# Fitting a nanobody to a DUF5071 domain-containing protein

How can a binder cover a surface where large aromatic rings sit among charged side chains? This site on a bacterial DUF5071 domain-containing protein mixes tryptophans with lysines and acidic residues. Burying a ring is generally favourable, but burying a charge costs energy unless a partner replaces the water it loses.

Target sequence: MRNKSIILPKDKFDLEICKNLQNLSDELFLEVTSELLTWLQDGNWPIFPEIIKLFIAKQDIAMDEISKVFNTNNVIWQYWILSELYPRLTAKNKMLINKQLEKFFNKLSLKEEKDEDDMNVIELLPFILNKKI

Starting nanobody: QVQLVESGGGLAKPGGSLRLSCVATGTSIKGNDLGWYRQAPGKDRELVAEILSGGRKIYADSVKGRFTISRDDAKNAVYLQMSDLKSEDTAVYYCNIEKRPSRIEPGGYTDYWGQGTRVTVSS

Predicted complex (target, then binder):
């Protein structure tokens, strides 16, 4: 990839680039998956709906990077992935990540000092996983 | 009530450095996008630097490589380290928080602004 800045959003308002991303080849998408995924850290960013749409369409090749979000300390990012992307995953792709999400839920639930963002994820996960409350 | 208080402005010589600070009270900066803007006499307010909730930093081309934005969520503060100052950097600098709405029912941002801190760069 020669100059990724031409195909990547320059800021949270860069809607024009995001419309072009919908035509991105699988090969180019794989080169920039992790960078694009960071634009899902806040559902209130104007480009978020376009980036979500791209990840829904490319989910079959994105699951490894998506799963890495749950190894981070960014609970807001994790919330937006769970609330906006996970429900749009196929059953196959949900099965790839569900065991990791159960471990993640257990770890978060045992955290001694939980803030509002932690609690939003804790309250969301039982409904998403449809297994244990 | 939300308050943003800037400090660290003042007089500098070309090539010099200043560090601006902005401390928020009445709200938490954690999980929100933060920015520094400036307004020079006779000009519109312009973005200088922004630090997003996930840590991504955005800079105006005119300051890229010379200024660094940072955040300290524990101290509820955002900073702008200004190096290699130029006369063109003379302006009132404002800090901004784009307060995120509820995650359950998202809406538009609510902007909060400080009163500004003056930076003057002259020989």
């Amino acid at each position: 990839m020669r100059n990724k800045s031409i195909i990547l959003p320059k800021d949270k308002f860069d809607l024009e680039i995001c419309k072009n991303l919908q035509n991105l080849s699988d090969e180019l998408f794989l080169e920039v998956t992790s960078e694009l995924l960071t634009w899902l850290q806040d559902g209130n960013w104007p480009i978020f709906p376009e980036i979500i749409k791209l990840f829904i369409a490319k989910q079959d090749i994105a699951m490894d990077e998506i799963s890495k979000v749950f190894n981070t300390n960014n609970v807001i990012w994790q919330y937006w992935i769970l609330s906006e992307l996970y429900p749009r995953l196929t059953a196959k792709n949900k099965m790839l990540i569900n065991k990791q999400l159960e471990k993640f839920f257990n770890k978060l639930s045992l955290k001694e000092e939980k803030d509002e963002d932690d609690m939003n994820v804790i309250e969301l996960l039982p409904f998403i996983l449809n297994k244990k409350i | 009530q939300v308050q943003l208080v800037e400090s660290g402005g003042g007089l500098a010589k070309p090539g010099g450095s200043l560090r601006l600070s902005c401390v928020a009270t009445g709200t938490s900066i954690k999980g929100n996008d933060l920015g520094w803007y400036r307004q020079a006499p006779g000009k519109d307010r312009e973005l200088v630097a922004e630090i997003l909730s996930g840590g991504r930093k955005i800079y105006a081309d005119s300051v890229k490589g010379r200024f660094t934005i940072s955040r300290d969520d524990a101290k509820n503060a955002v900073y702008l380290q200004m190096s290699d100052l130029k006369s063109e950097d003379t302006a009132v600098y404002y800090c901004n928080i784009e307060k995120r709405p509820s995650r359950i029912e998202p809406g538009g941002y609510t902007d909060y602004w400080g009163q500004g801190t003056r930076v003057t760069v002259s020989s």

Every structure and every change in binding here is computed, not measured. Each mutant is made from, and compared with, the current lead, meaning the best design so far. All substitutions are in the binder.

## 1. R56I

In CDR2, R56 forms a salt bridge with target E35, hydrogen-bonds to target T38 and rests against target W39. How does R56I affect the thermodynamic favourability of binding?

Result: It is predicted to go down sharply. The mutant cannot be placed on the target reliably. Isoleucine offers neither charge nor a side-chain hydrogen bond, so the loss of polar pairing is a likely cause.

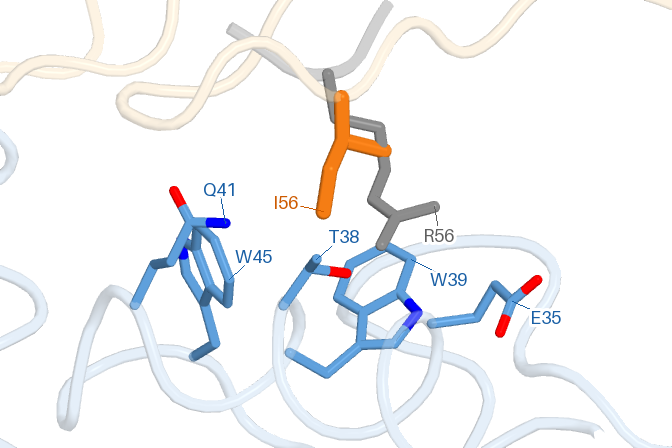
R56I is shown near target E35, T38 and W39, with the old side chain gray, the new one orange and target residues blue. Throughout, dashed lines are the polar contacts of just the one model drawn; only those that persist from model to model count as bonds in the text.

## 2. D33N

D33, in CDR1, makes a salt bridge with target K12 and both hydrogen-bonds to and touches target W45, while lying near the like charge of target D42. May we ask whether D33N is bad news for binding?

Result: Yes, it is predicted to be very bad news, and no dependable complex emerges. Asparagine keeps roughly the same shape without the charge, which suggests that attraction to target K12 outweighs repulsion from target D42.

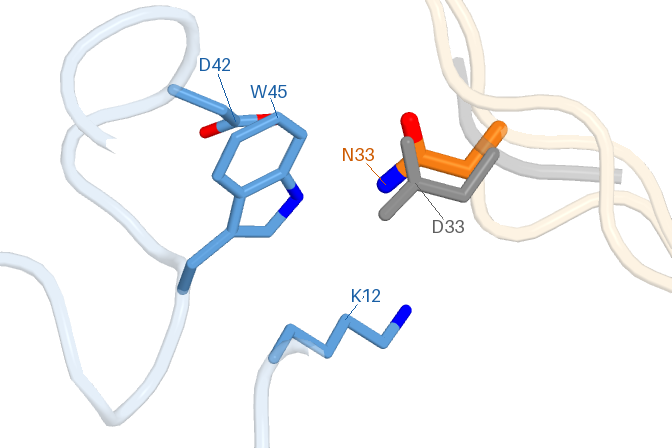
D33N is shown with target K12, D42 and W45.

## 3. D33G+I58T

D33 pairs with target K12, while I58 in CDR2 leans on target D11. Would the binder bind better or worse after D33G+I58T?

Result: Much worse, by prediction, with its position on the target uncertain. Removing the carboxylate is again a plausible cause, although the two substitutions cannot be separated here.

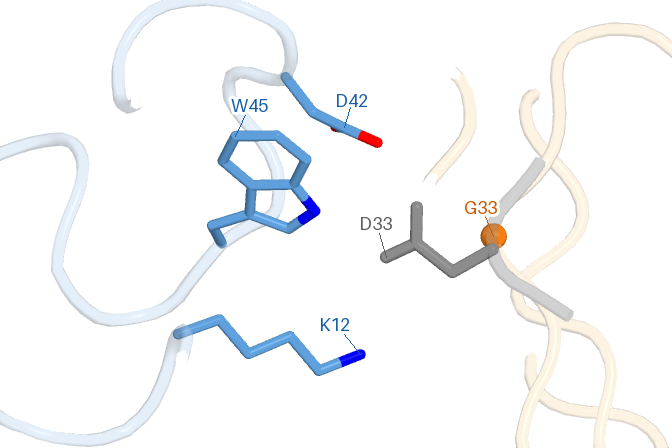
D33G is shown beside target K12, D42 and W45.

## 4. L52Y

L52, in CDR2, lies against target W39 and W45. Does L52Y hurt binding?

Result: No, it is predicted to help, and this mutant becomes the current lead. Y52 still meets both tryptophans, reaches target D11 and K12, and hydrogen-bonds to the latter's backbone. A ring with a polar tip probably suits this boundary between aromatic surface and exposed loop.

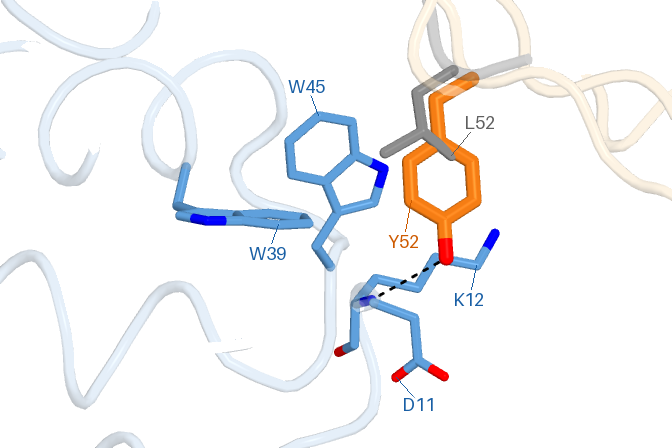
L52Y is shown among target D11, K12, W39 and W45.

## 5. Y52D

Y52 now spans the target's D11, K12, W39 and W45. Does the Y52D mutant represent an improvement in binding?

Result: No, it is a large predicted regression, without a trustworthy binding geometry. Aspartate is probably too short and polar to cover the tryptophans, and it may bring negative charge near target D11.

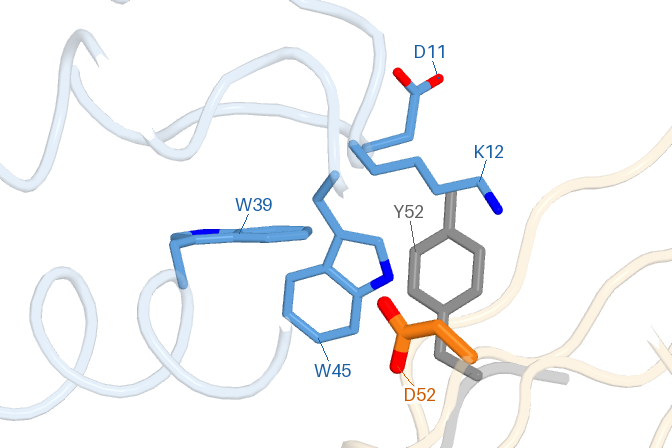
Y52D is shown with target D11, K12, W39 and W45.

## 6. S53N

S53, in CDR2, only grazes target W45. Briefly: S53N and binding?

Result: Essentially no predicted effect, so the current lead keeps serine. N53 gains a hydrogen bond to the backbone of target Q41, but this may merely repay the cost of taking the amide out of water.

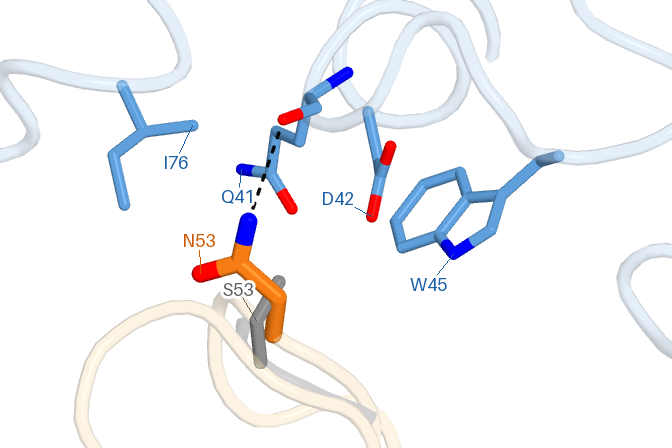
S53N is shown near target Q41, D42, W45 and I76.

## 7. G31L

G31, in CDR1, makes marginal contact with target I76. What does G31L do to the thermodynamic favourability of binding?

Result: The computed favourability falls steeply, and the arrangement of the complex is unresolved. The old contact does not explain this. Leucine may crowd the interface, or the loop may need glycine's backbone freedom.

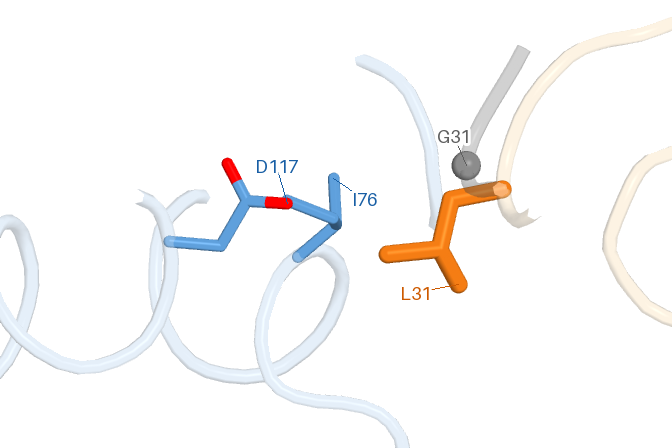
G31L is shown beside target I76 and D117.

## 8. Y52F

Y52 covers target W39 and W45 and hydrogen-bonds to the backbone of target K12. Is Y52F bad news for binding?

Result: Yes, predicted binding is far weaker, and the mutant has no reliable placement. Only the hydroxyl is removed, which points to its hydrogen bond. Yet the original leucine forms an interface without one, so perhaps the larger ring fits well only when its tip is anchored.

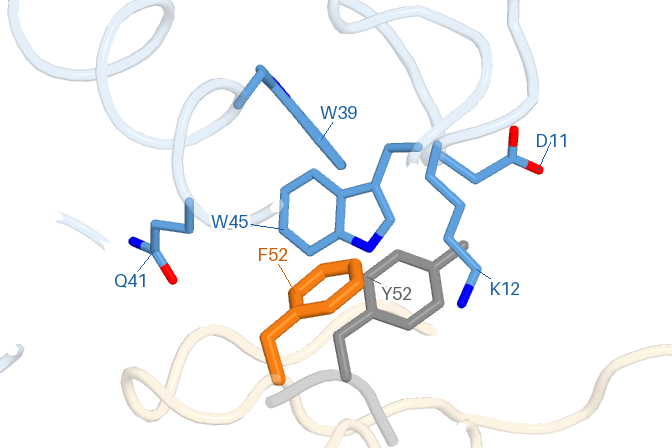
Y52F is shown among target D11, K12, W39 and W45.

## 9. I58A+Y109I

I58 touches target D11. In the current lead, Y109 in CDR3 hydrogen-bonds to target D42 and rests on target N44. Would binding be better or worse after I58A+Y109I?

Result: Far worse, according to the prediction, and the new contacts cannot be assigned. Alanine offers less packing surface, and isoleucine lacks tyrosine's ring and hydroxyl. Either loss, or both, could be responsible.

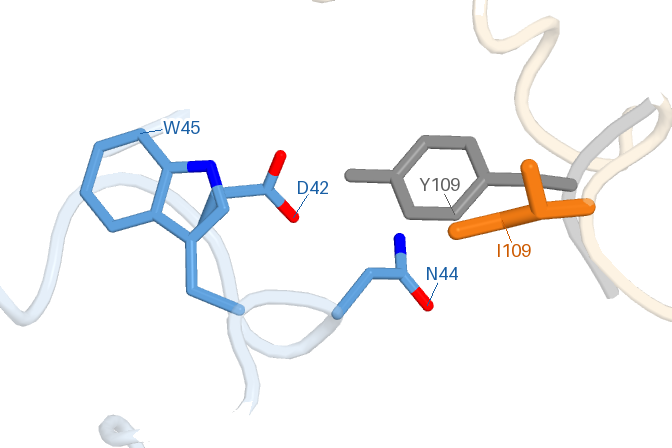
Y109I is shown near target D42, N44 and W45.

## 10. R56Y+Y109N

R56 currently hydrogen-bonds to target T38 and lies on target W39, while Y109 engages target D42 and N44. Does R56Y+Y109N hurt binding?

Result: Yes, it is expected to hurt greatly. Y56 still touches target W39 but trades the bond to target T38 for contact with target K10, including a hydrogen bond to its backbone. N109 stays against target N44 and loses the bond to target D42. The new contacts apparently fail to replace the old, though neither substitution can be blamed alone.

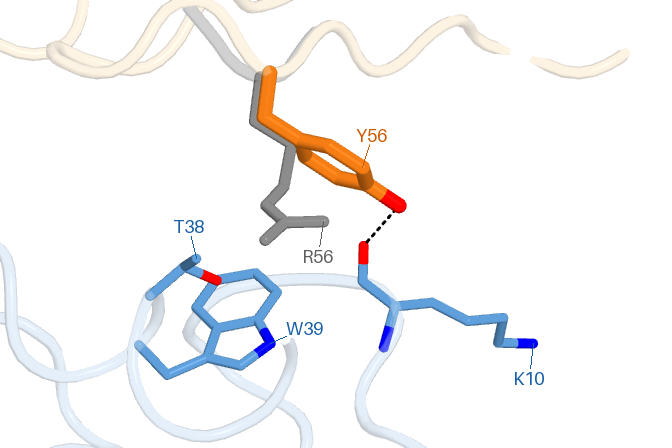
R56Y is shown with target K10, T38 and W39.

## 11. D33F+P101S

D33 makes polar contacts with target K12 and W45, while P101 in CDR3 just brushes target N44. Is D33F+P101S an improvement in binding?

Result: No, it is a severe computed regression, with no convincing complex. Like the other mutants at position 33, it removes a negative partner of target K12, a likely cause. Added bulk or a looser CDR3 could also contribute.

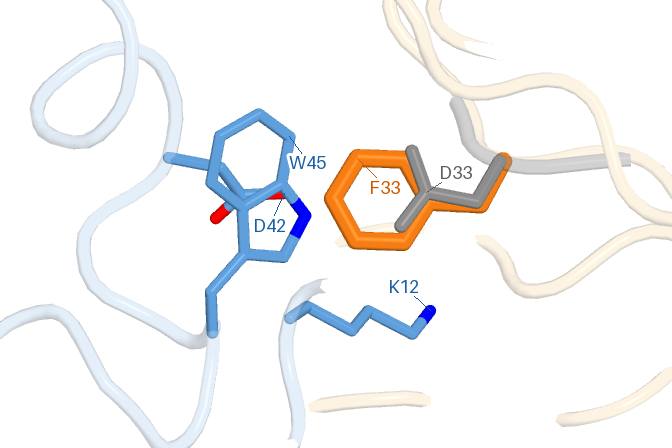
D33F is laid onto the earlier design's pose, beside target K12, D42 and W45.

## 12. P106R

In the current lead, P106 in CDR3 has only slight contact with target N44. In brief: P106R and binding?

Result: It improves predicted binding, and P106R joins L52Y in the current lead. R106 hydrogen-bonds to the backbone of target G43, lies against target F48 and W80, and forms a salt bridge with target E84. Binder I104 also gains contact with target I76 and a backbone hydrogen bond to target Y79. Arginine's long chain and charged tip may suit this mixed surface, and removing proline may let the loop settle differently.

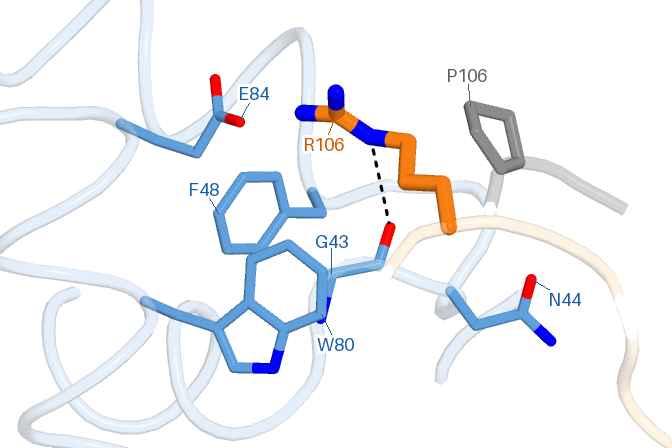
P106R is shown among target G43, N44, F48, W80 and E84.

## 13. Y52M+Y109L

Both tyrosines combine packing with hydrogen bonding, Y52 to the backbone of target K12 and Y109 to target D42. How is the thermodynamic favourability of binding affected by Y52M+Y109L?

Result: It is predicted to drop a long way. M52 still touches target K12, W39 and W45, and L109 still meets target N44, but the hydrogen bonds vanish, as does position 52's contact with target D11. Hydrophobic packing alone seems insufficient at one or both positions.

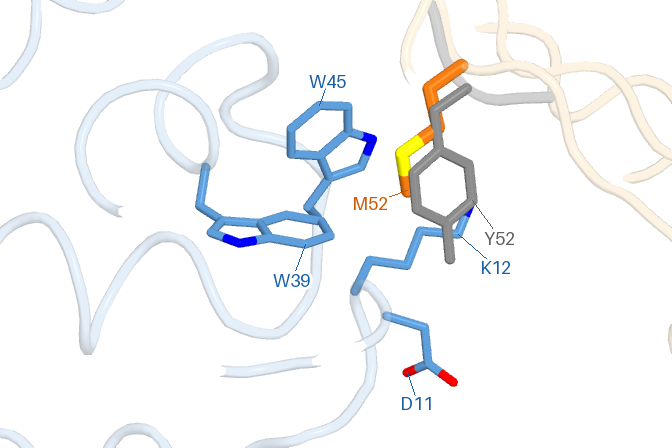
Y52M is shown with target D11, K12, W39 and W45.

## 14. I58V+E105T

I58 sits against target D11, and E105 in CDR3 scarcely reaches target W80. Might I58V+E105T be bad news for binding?

Result: No, the prediction is good news, and both substitutions enter the current lead. V58 and T105 make much the same contacts as their predecessors, so these do not explain the gain. Removing a negative charge near an acidic surface might help, but neither substitution is tested alone.

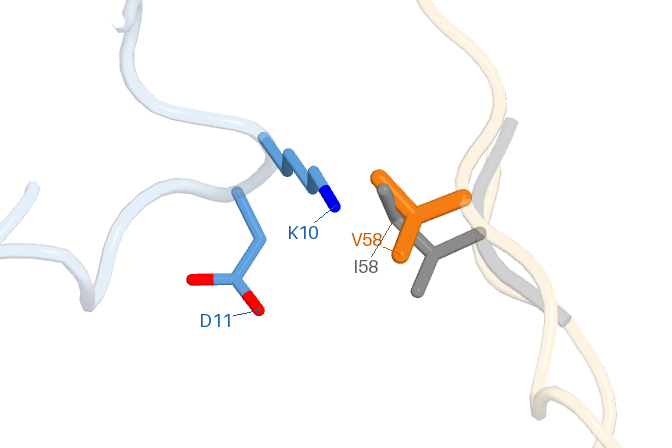
I58V is shown beside target K10 and D11.

## 15. N32R

N32, in CDR1, has no persistent contact with the target. Would the binder bind better or worse after N32R?

Result: Much worse, as modelled, so asparagine stays. R32 finds no lasting partner either, but in CDR3, S102 and I104 lose their backbone hydrogen bonds to target N120, and I104 leaves target W80. The large, charged side chain may act indirectly by disturbing that loop.

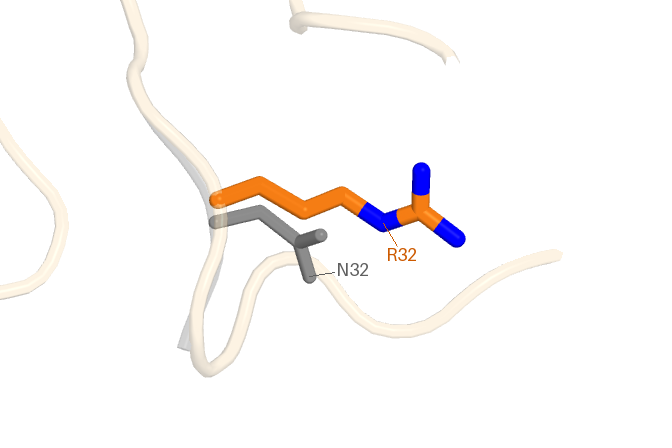
N32R is shown with no target residue close enough to be drawn.

## What this target wants

The best design is mutant 14, which carries L52Y+I58V+E105T+P106R and is predicted to bind far better than the starting nanobody.

Final sequence: QVQLVESGGGLAKPGGSLRLSCVATGTSIKGNDLGWYRQAPGKDRELVAEIYSGGRKVYADSVKGRFTISRDDAKNAVYLQMSDLKSEDTAVYYCNIEKRPSRITRGGYTDYWGQGTRVTVSS

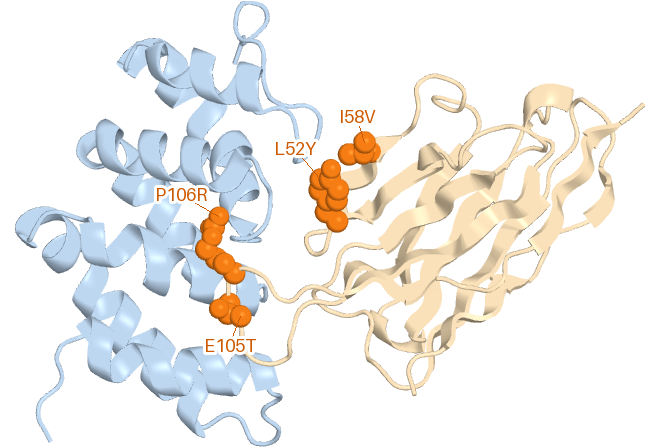
The whole final complex is shown with the target pale blue, the binder pale orange and the side chains that differ from the start as orange spheres.

The predictions favour acidic side chains around target K12, supplied by binder D33, E50 and E98. Of these only D33 is varied, and every mutant lacking it fares far worse. Arginines at binder positions 56 and 100 complement target E35 and D117, respectively.

They also favour tyrosine at binder position 52, covering target W39 and W45 while bonding to the backbone of target K12. Binder Y109 similarly combines packing and hydrogen bonding around target D42, although it is only replaced alongside other substitutions. At binder position 58, valine or isoleucine maintains contact with target D11.

In CDR3, arginine is preferred to proline at position 106. In the final design it retains only its bond to the backbone of target G43, so the benefit may lie partly in loop shape. Nearby, hydrophobic binder I104 lies against target I76, Y79 and W80, and the loop makes backbone hydrogen bonds with target N44, Y79 and N120.

The predictions argue against neutralising binder D33, swapping Y52 or R56 for purely hydrophobic side chains, placing an acid at position 52, and adding bulk at binder G31 or N32, however little those two positions touch the target.